User: A tryptophan sits on one helix of this target, a DinB family protein from a Dehalococcoidia bacterium. How does a minibinder meet it?

Target: MDARDLLRAQLAWVHQLLDGTMSDCSQETADFQAEGWTVNPISGIYAHIPMTQDGIVHGLVQGRPTLLEAAGWAERLGIEAAGPRDDSSWAGKRFDLAVVRDYAAAVQSATDAFLADASDEVLERSMETPMGQQRALDVLANVGVTHVASHWGEIAALRGVQGEKGLPF

Starting binder: SDFIDFFKSFMNEQLDLAKESKDDEDVKRLVKLFIRDTLAVFSKYYRYYPLNDDDDEKKEFDKMSKAFMDAIS

The predicted pose of the binder on its target:
Amino acid sequence: MDARDLLRAQLAWVHQLLDGTMSDCSQETADFQAEGWTVNPISGIYAHIPMTQDGIVHGLVQGRPTLLEAAGWAERLGIEAAGPRDDSSWAGKRFDLAVVRDYAAAVQSATDAFLADASDEVLERSMETPMGQQRALDVLANVGVTHVASHWGEIAALRGVQGEKGLPF
Amino acid sequence: SDFIDFFKSFMNEQLDLAKESKDDEDVKRLVKLFIRDTLAVFSKYYRYYPLNDDDDEKKEFDKMSKAFMDAIS
Repeated sequence: MDARDLLRAQLAWVHQLLDGTMSDCSQETADFQAEGWTVNPISGIYAHIPMTQDGIVHGLVQGRPTLLEAAGWAERLGIEAAGPRDDSSWAGKRFDLAVVRDYAAAVQSATDAFLADASDEVLERSMETPMGQQRALDVLANVGVTHVASHWGEIAALRGVQGEKGLPF
Repeated sequence: SDFIDFFKSFMNEQLDLAKESKDDEDVKRLVKLFIRDTLAVFSKYYRYYPLNDDDDEKKEFDKMSKAFMDAIS
């Protein structure tokens, strides 16, 4: 197994963890934000995960339109298709969980397909990120594994604060 | 627990791949980062979440976490 195939397995596993955690989360729990909270509602955090992956995998790594822009997902999510891709697109907002789940699955499927076909040269290309120069392989690992796991922990915490089991099993 | 078994199974596969791929620095690094990053999140979950206050499950997770962190150190 090479690094590409390993990363594909890691992405699939973390996506399964997130999907499992959200599969029994009610829309009410996901949209809840107590008075005075500065943390985002779970549904916003959940939407942020695939939005970020979509932007990195398609926009940064491939120089292509995101699924959000080009495949009708912005309309389905209730956000601007041509809007800025910063925190204003999701922070403080609430999203339909079924739509987010379908969008996340589409982004994961597209990411896996890209990795399956990507050449070693493509994955070894250095690119500028807010954290400095990184190879595409490392950028994909950061956005698809580390970023997803970190926000999964945030979601699990917010479910726990609401008296629910944070683990998917 | 089922979750801990699910986690262990995948993490052991990751370690086996790293051992089988000794000359592939990207494989080794991806395994190390995956284990480190996911355990960092789950350790905070078990330490700071009262909903998982089953003492035996917390001890099982802590033992697992230490073993995997030692393996990648």

Expert: Phenylalanines from the binder's first two helices surround that residue, W13. All structures and binding changes here are computed predictions, not observations.

User: Binder F34, in helix 2, lies against target Q10, W13, V14 and V145. Can the F34→W mutant out-bind the starting design?

Expert: No, it is predicted to fall short. Tryptophan keeps those neighbors, but binder F6, F7 and F10 lose contacts, so the larger ring may crowd helix 1.

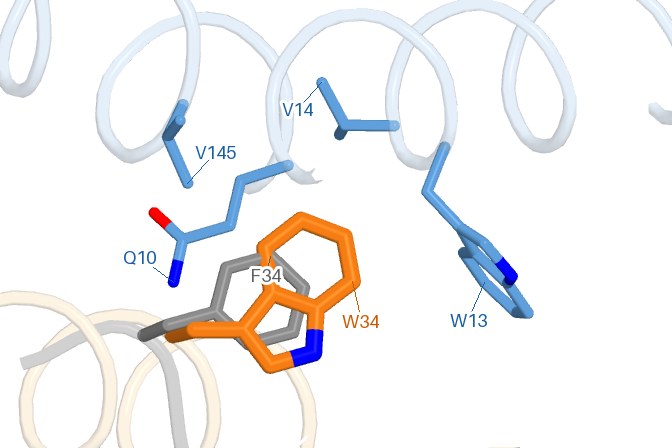
F34→W beside target Q10, W13, V14 and V145, with the old side chain gray, the new one orange and the target blue. Here and below, any dashes link polar atoms that lie close in one sampled model; a bond that most other predictions lack is treated as absent in the text.

User: Binder F6 touches target W13, Q16 and F169, and V41 touches A149 and W152. Any benefit from F6→V/F34→Y/V41→L?

Expert: None; it is a large predicted liability. V6 only grazes target W13, L41 loses W152, and Y34 keeps its neighbors. Lost aromatic packing is a plausible cause, though no mutation is isolated.

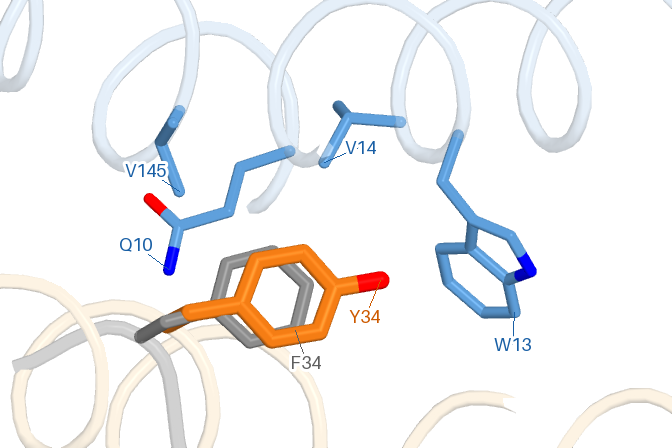
F34→Y with target Q10, W13, V14 and V145.

User: Binder V27 rests against target D2, A3 and L6. Does V27→I compromise binding?

Expert: No, it matches the start in the predictions. Isoleucine meets the same residues, so its extra carbon seems tolerated.

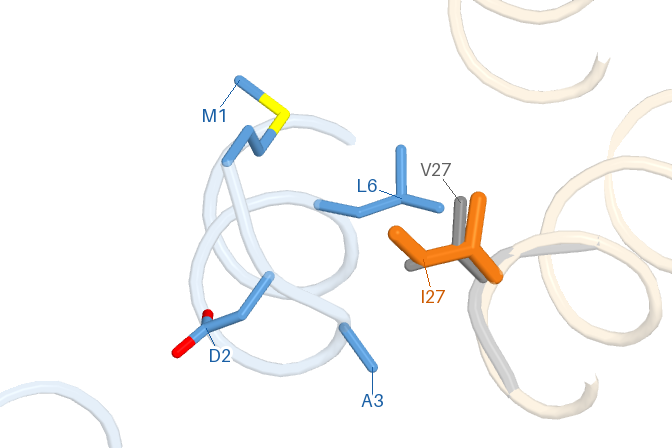
V27→I with target M1, D2, A3 and L6.

User: Binder D37 hydrogen-bonds to target T146. What is the expected outcome of D37→S?

Expert: Probably unchanged binding. The bond disappears and the binder shifts, bringing its F10 to target L17 and its L33 to A141. Those gains may offset the losses.

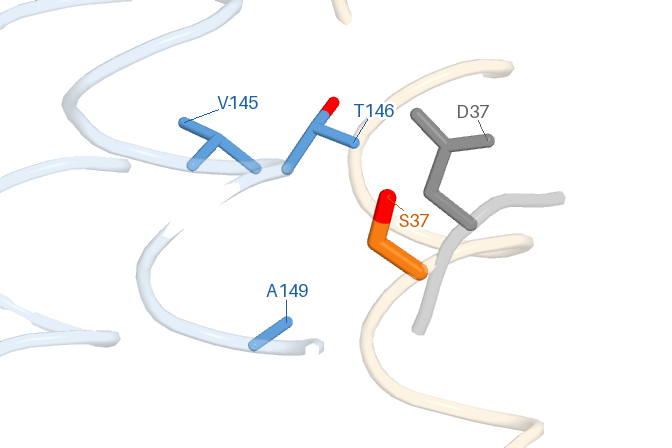
D37→S near target V145, T146 and A149.

User: Binder F3 touches target L17, L167 and F169; F10 touches A9, Q10 and W13; Y45 touches A156 and hydrogen-bonds to the G166 backbone. Can F3→L/F10→A/Y45→F out-bind the start?

Expert: No, its predicted binding is weaker. L3 keeps only target L167, A10 keeps only W13, and F45 touches L167 but lacks the bonding hydroxyl. Any of these losses could matter.

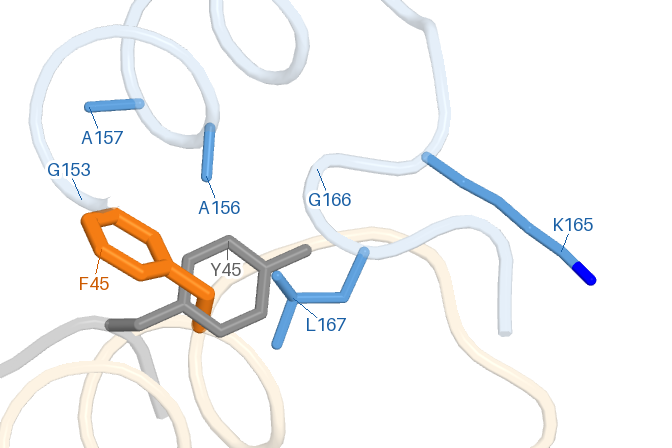
Y45→F near target A156, G166 and L167.

User: Binder R29 forms a salt bridge with target D138 but sits near the positive R135. Any benefit from R29→T?

Expert: None, the model makes it a liability. Short, neutral threonine makes no lasting contact, suggesting the bridge is worth more than the repulsion costs.

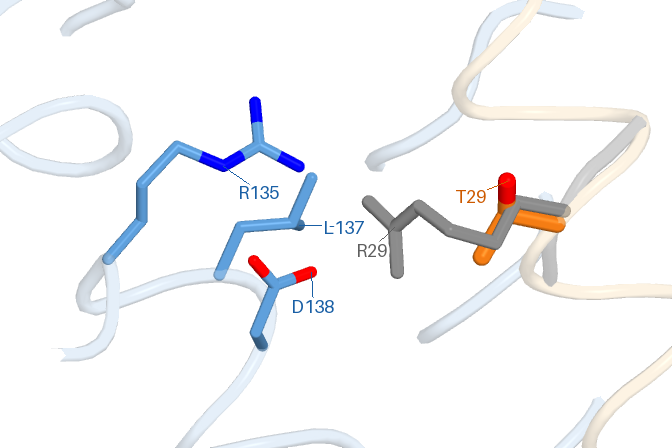
R29→T near target R135, L137 and D138.

User: In the binder's loop, L51 grazes target K165 and N52 has no stable partner. Does F6→M/L51→T/N52→M compromise binding?

Expert: No, computed binding is about level. The loop positions stay marginal, while M6 holds target W13 but loses Q16 and F169. Position 6 may not strictly need a ring.

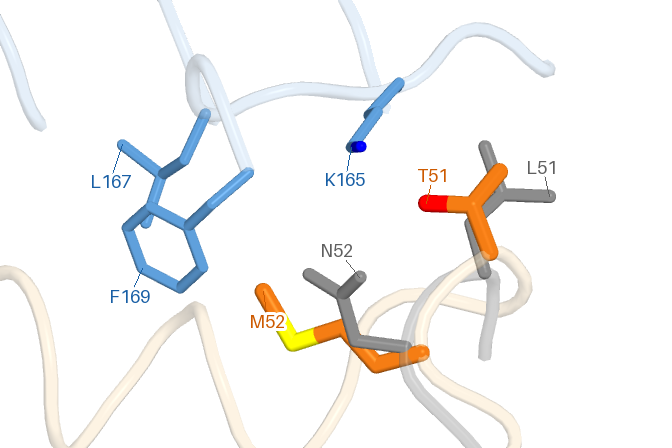
L51→T/N52→M near target K165, L167 and F169, with the old binder overlaid on the new pose.

User: Binder V31 only brushes target L6 and Q10. What should V31→S do?

Expert: Predicted binding stays about the same. Serine brushes the same residues, so this position seems peripheral. The start remains the best design so far.

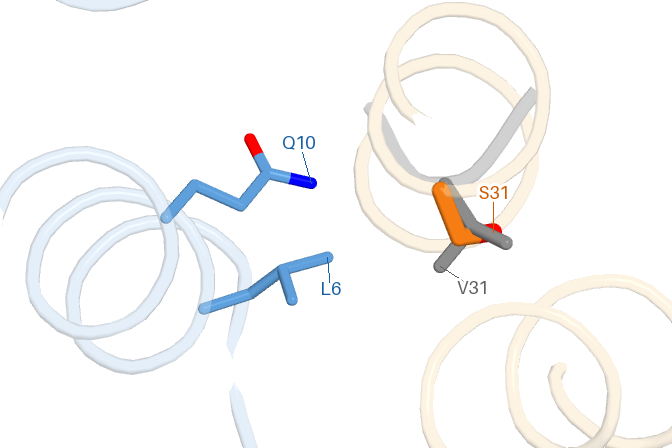
V31→S near target L6 and Q10.

User: Binder L17 touches target M1, and V41 sits against A149 and W152. Can L17→I/V27→I/V41→G out-bind the start?

Expert: Yes, by a wide predicted margin, and it becomes the best design so far. I17 adds target L6, I27 keeps its neighbors, and G41 makes only faint contact. Binder F3 now reaches target W152, F42 reaches L167, and K44 hydrogen-bonds to S150. Removing the side chain at 41 may let helix 2 settle closer. V27→I was neutral alone, which points toward the other mutations without separating them.

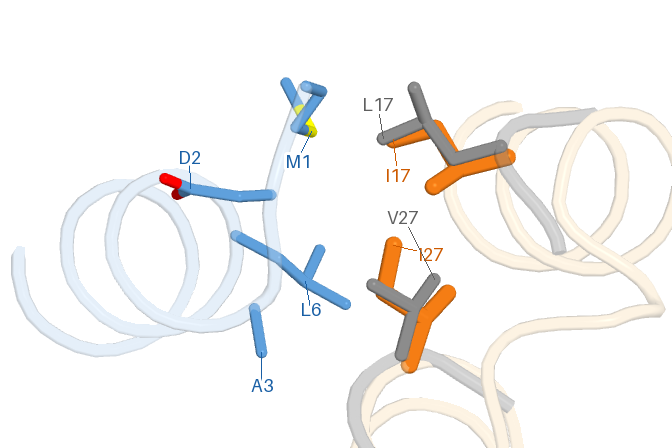
V27→I and L17→I with target M1, D2, A3 and L6.

User: On this new design, binder S21 grazes target M1, F34 keeps its original neighbors, and E57 forms a salt bridge with K165. Any benefit from S21→E/F34→R/E57→D?

Expert: None; predicted binding drops sharply. R34 hydrogen-bonds to the target's Q10 backbone but loses V14 and V145, D57 loses the bridge, and E21 stays marginal. A charge probably suits the greasy patch around 34 poorly, though the blame may be shared.

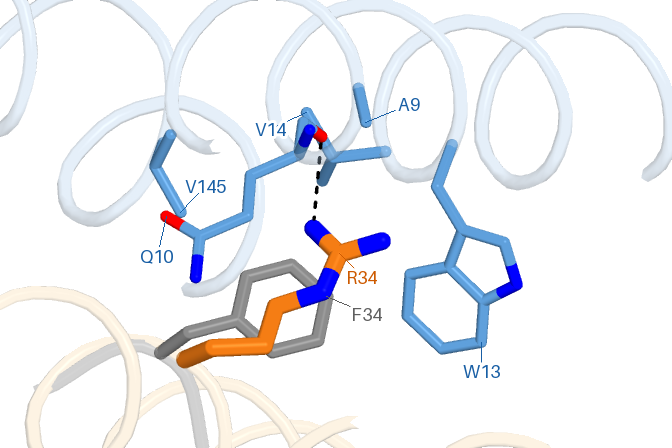
F34→R with target Q10, W13, V14 and V145.

User: Binder F10 now touches target Q10 and W13. Does F10→M compromise binding?

Expert: No, it is a predicted improvement and is carried forward. M10 touches only target W13, while binder Y48 gains V161 and other contacts lapse. Flexible methionine may fit the tryptophan more comfortably, but the contacts don't clearly explain the gain.

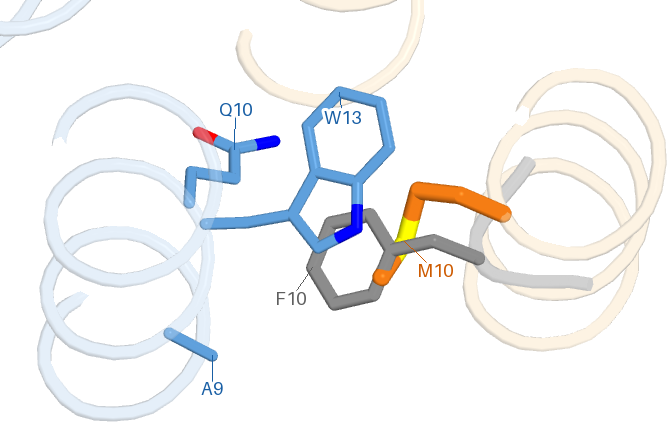
F10→M with target A9, Q10 and W13.

User: Binder F3 now nestles among target L17, W152, L167, P168 and F169. What is expected of F3→T?

Expert: Probably diminished binding. Threonine retains only target F169, and binder F42 loses L167. This hydrophobic cluster appears to need a large nonpolar side chain.

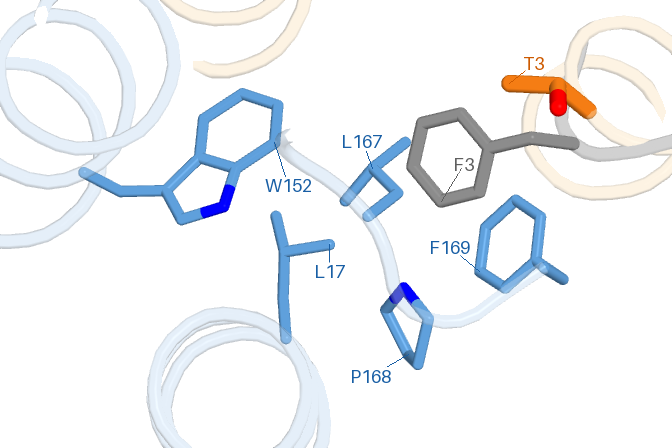
F3→T with target L17, W152, L167, P168 and F169.

User: Binder T38 lightly contacts target W13, V14, V145, A149 and W152. Can T38→V out-bind the best design so far?

Expert: No, it falls far short in the predictions. Valine's contacts are similarly light, but binder F3 loses target L17 and W152. The side chains are nearly the same size, so the hydroxyl may matter, although the contacts don't show how.

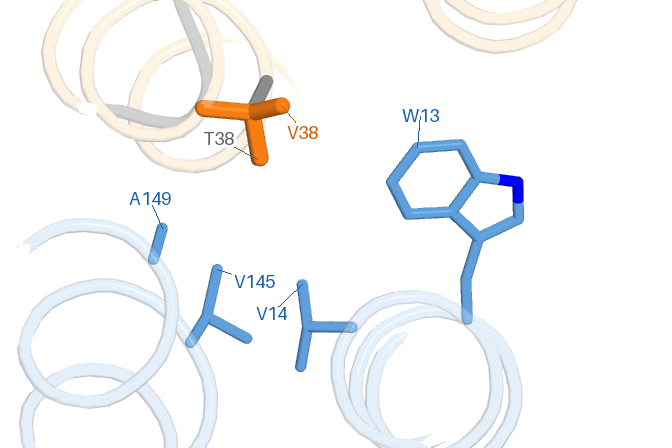
T38→V near target W13, V14, V145 and A149.

User: Binder D2 touches target F169, and D37 still bonds to T146. Any benefit from D2→K/D37→S/T38→V?

Expert: None, it is a heavy modelled liability. K2 loses its contact, S37 keeps the bond, and binder F3 again leaves target L17 and W152. T38→V could account for the drop, since it does similar harm alone.

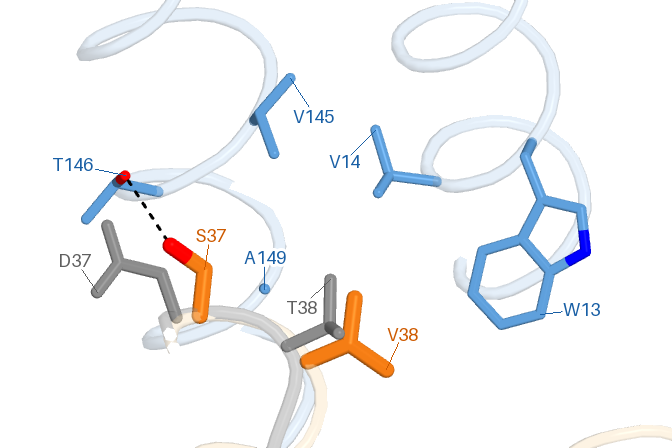
D37→S and T38→V near target W13, V14, V145, T146 and A149.

User: Binder F3 sits in its cluster, I27 touches target D2, A3 and L6, and Y48 touches A157 and V161. Does F3→P/I27→T/Y48→A compromise binding?

Expert: Yes, severely, according to the model. P3 keeps only target L167 and F169, T27 only L6, and A48 only A157. Hydrophobic contact shrinks at each site, which probably adds up.

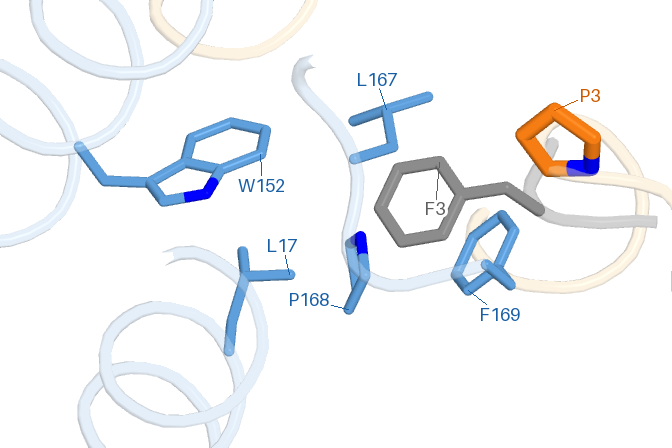
F3→P with target L17, W152, L167, P168 and F169.

User: What is expected of D37→S alone on the best design so far, where the aspartate bonds to target T146?

Expert: Probably unchanged binding, so D37 stays. Here serine preserves the hydrogen bond. With the earlier tie, this suggests the negative charge is dispensable.

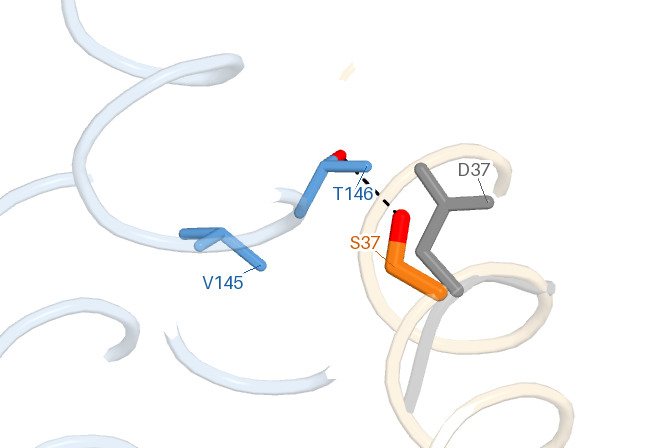
D37→S with target V145 and T146.

User: Binder D26 forms a salt bridge with target R135, touches L137 and lies near the negative E124. K44 bonds to target S150, and E57 grazes L167. Can D26→R/K44→L/E57→L out-bind the best design so far?

Expert: No, its predicted binding is far weaker. R26 trades target R135 for bridges to D120 and E124, L44 loses the hydrogen bond, and L57 has no steady partner. Binder Y48 also leaves target A157 and V161. The new bridges apparently cannot repay the combined losses.

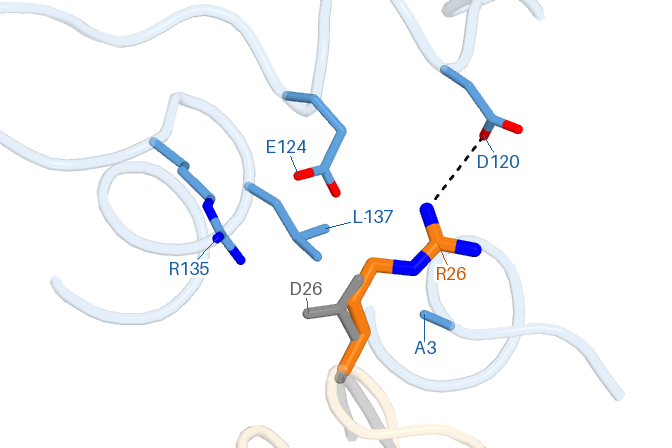
D26→R with target A3, D120, E124, R135 and L137.

User: Which design comes out best overall?

Expert: The one carrying F10→M/L17→I/V27→I/V41→G. It is predicted to bind far better than the start, with a confidently modelled interface.

Final binder: SDFIDFFKSMMNEQLDIAKESKDDEDIKRLVKLFIRDTLAGFSKYYRYYPLNDDDDEKKEFDKMSKAFMDAIS

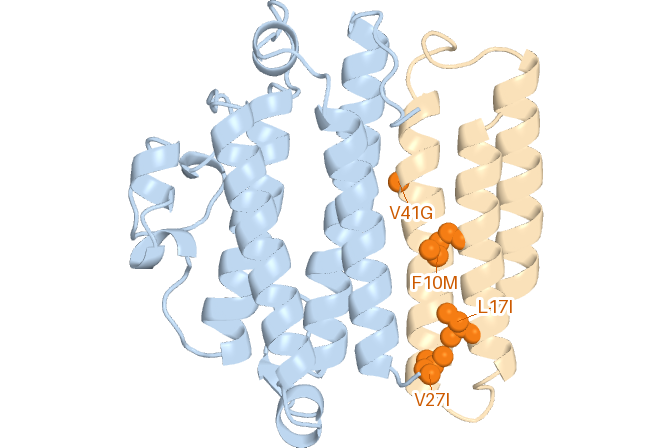
The final complex, with the target pale blue, the binder pale orange and the changed side chains as orange spheres.

User: So what does this target want from a binder?

Expert: The predictions favor hydrophobic cover for both tryptophans. Binder F6, F7, M10, M11 and F34 surround target W13, with methionine preferred over phenylalanine at 10. Binder F3 and F42 meet target W152 and L167. Binder I17, I27 and L30 cover target L6, and glycine at 41 belongs to the most helpful set of mutations.

Among the binder's polar residues, the predictions favor threonine at 38 and arginine at 29, facing target D138. Binder D26 against target R135 and K44 against S150 look worth keeping, though neither is tested alone. Binder positions 31 and 37 tolerate serine.

They argue against shrinking binder F3, enlarging F34, removing the charge of R29 or putting valine at 38, and, less certainly, against a charge at 34.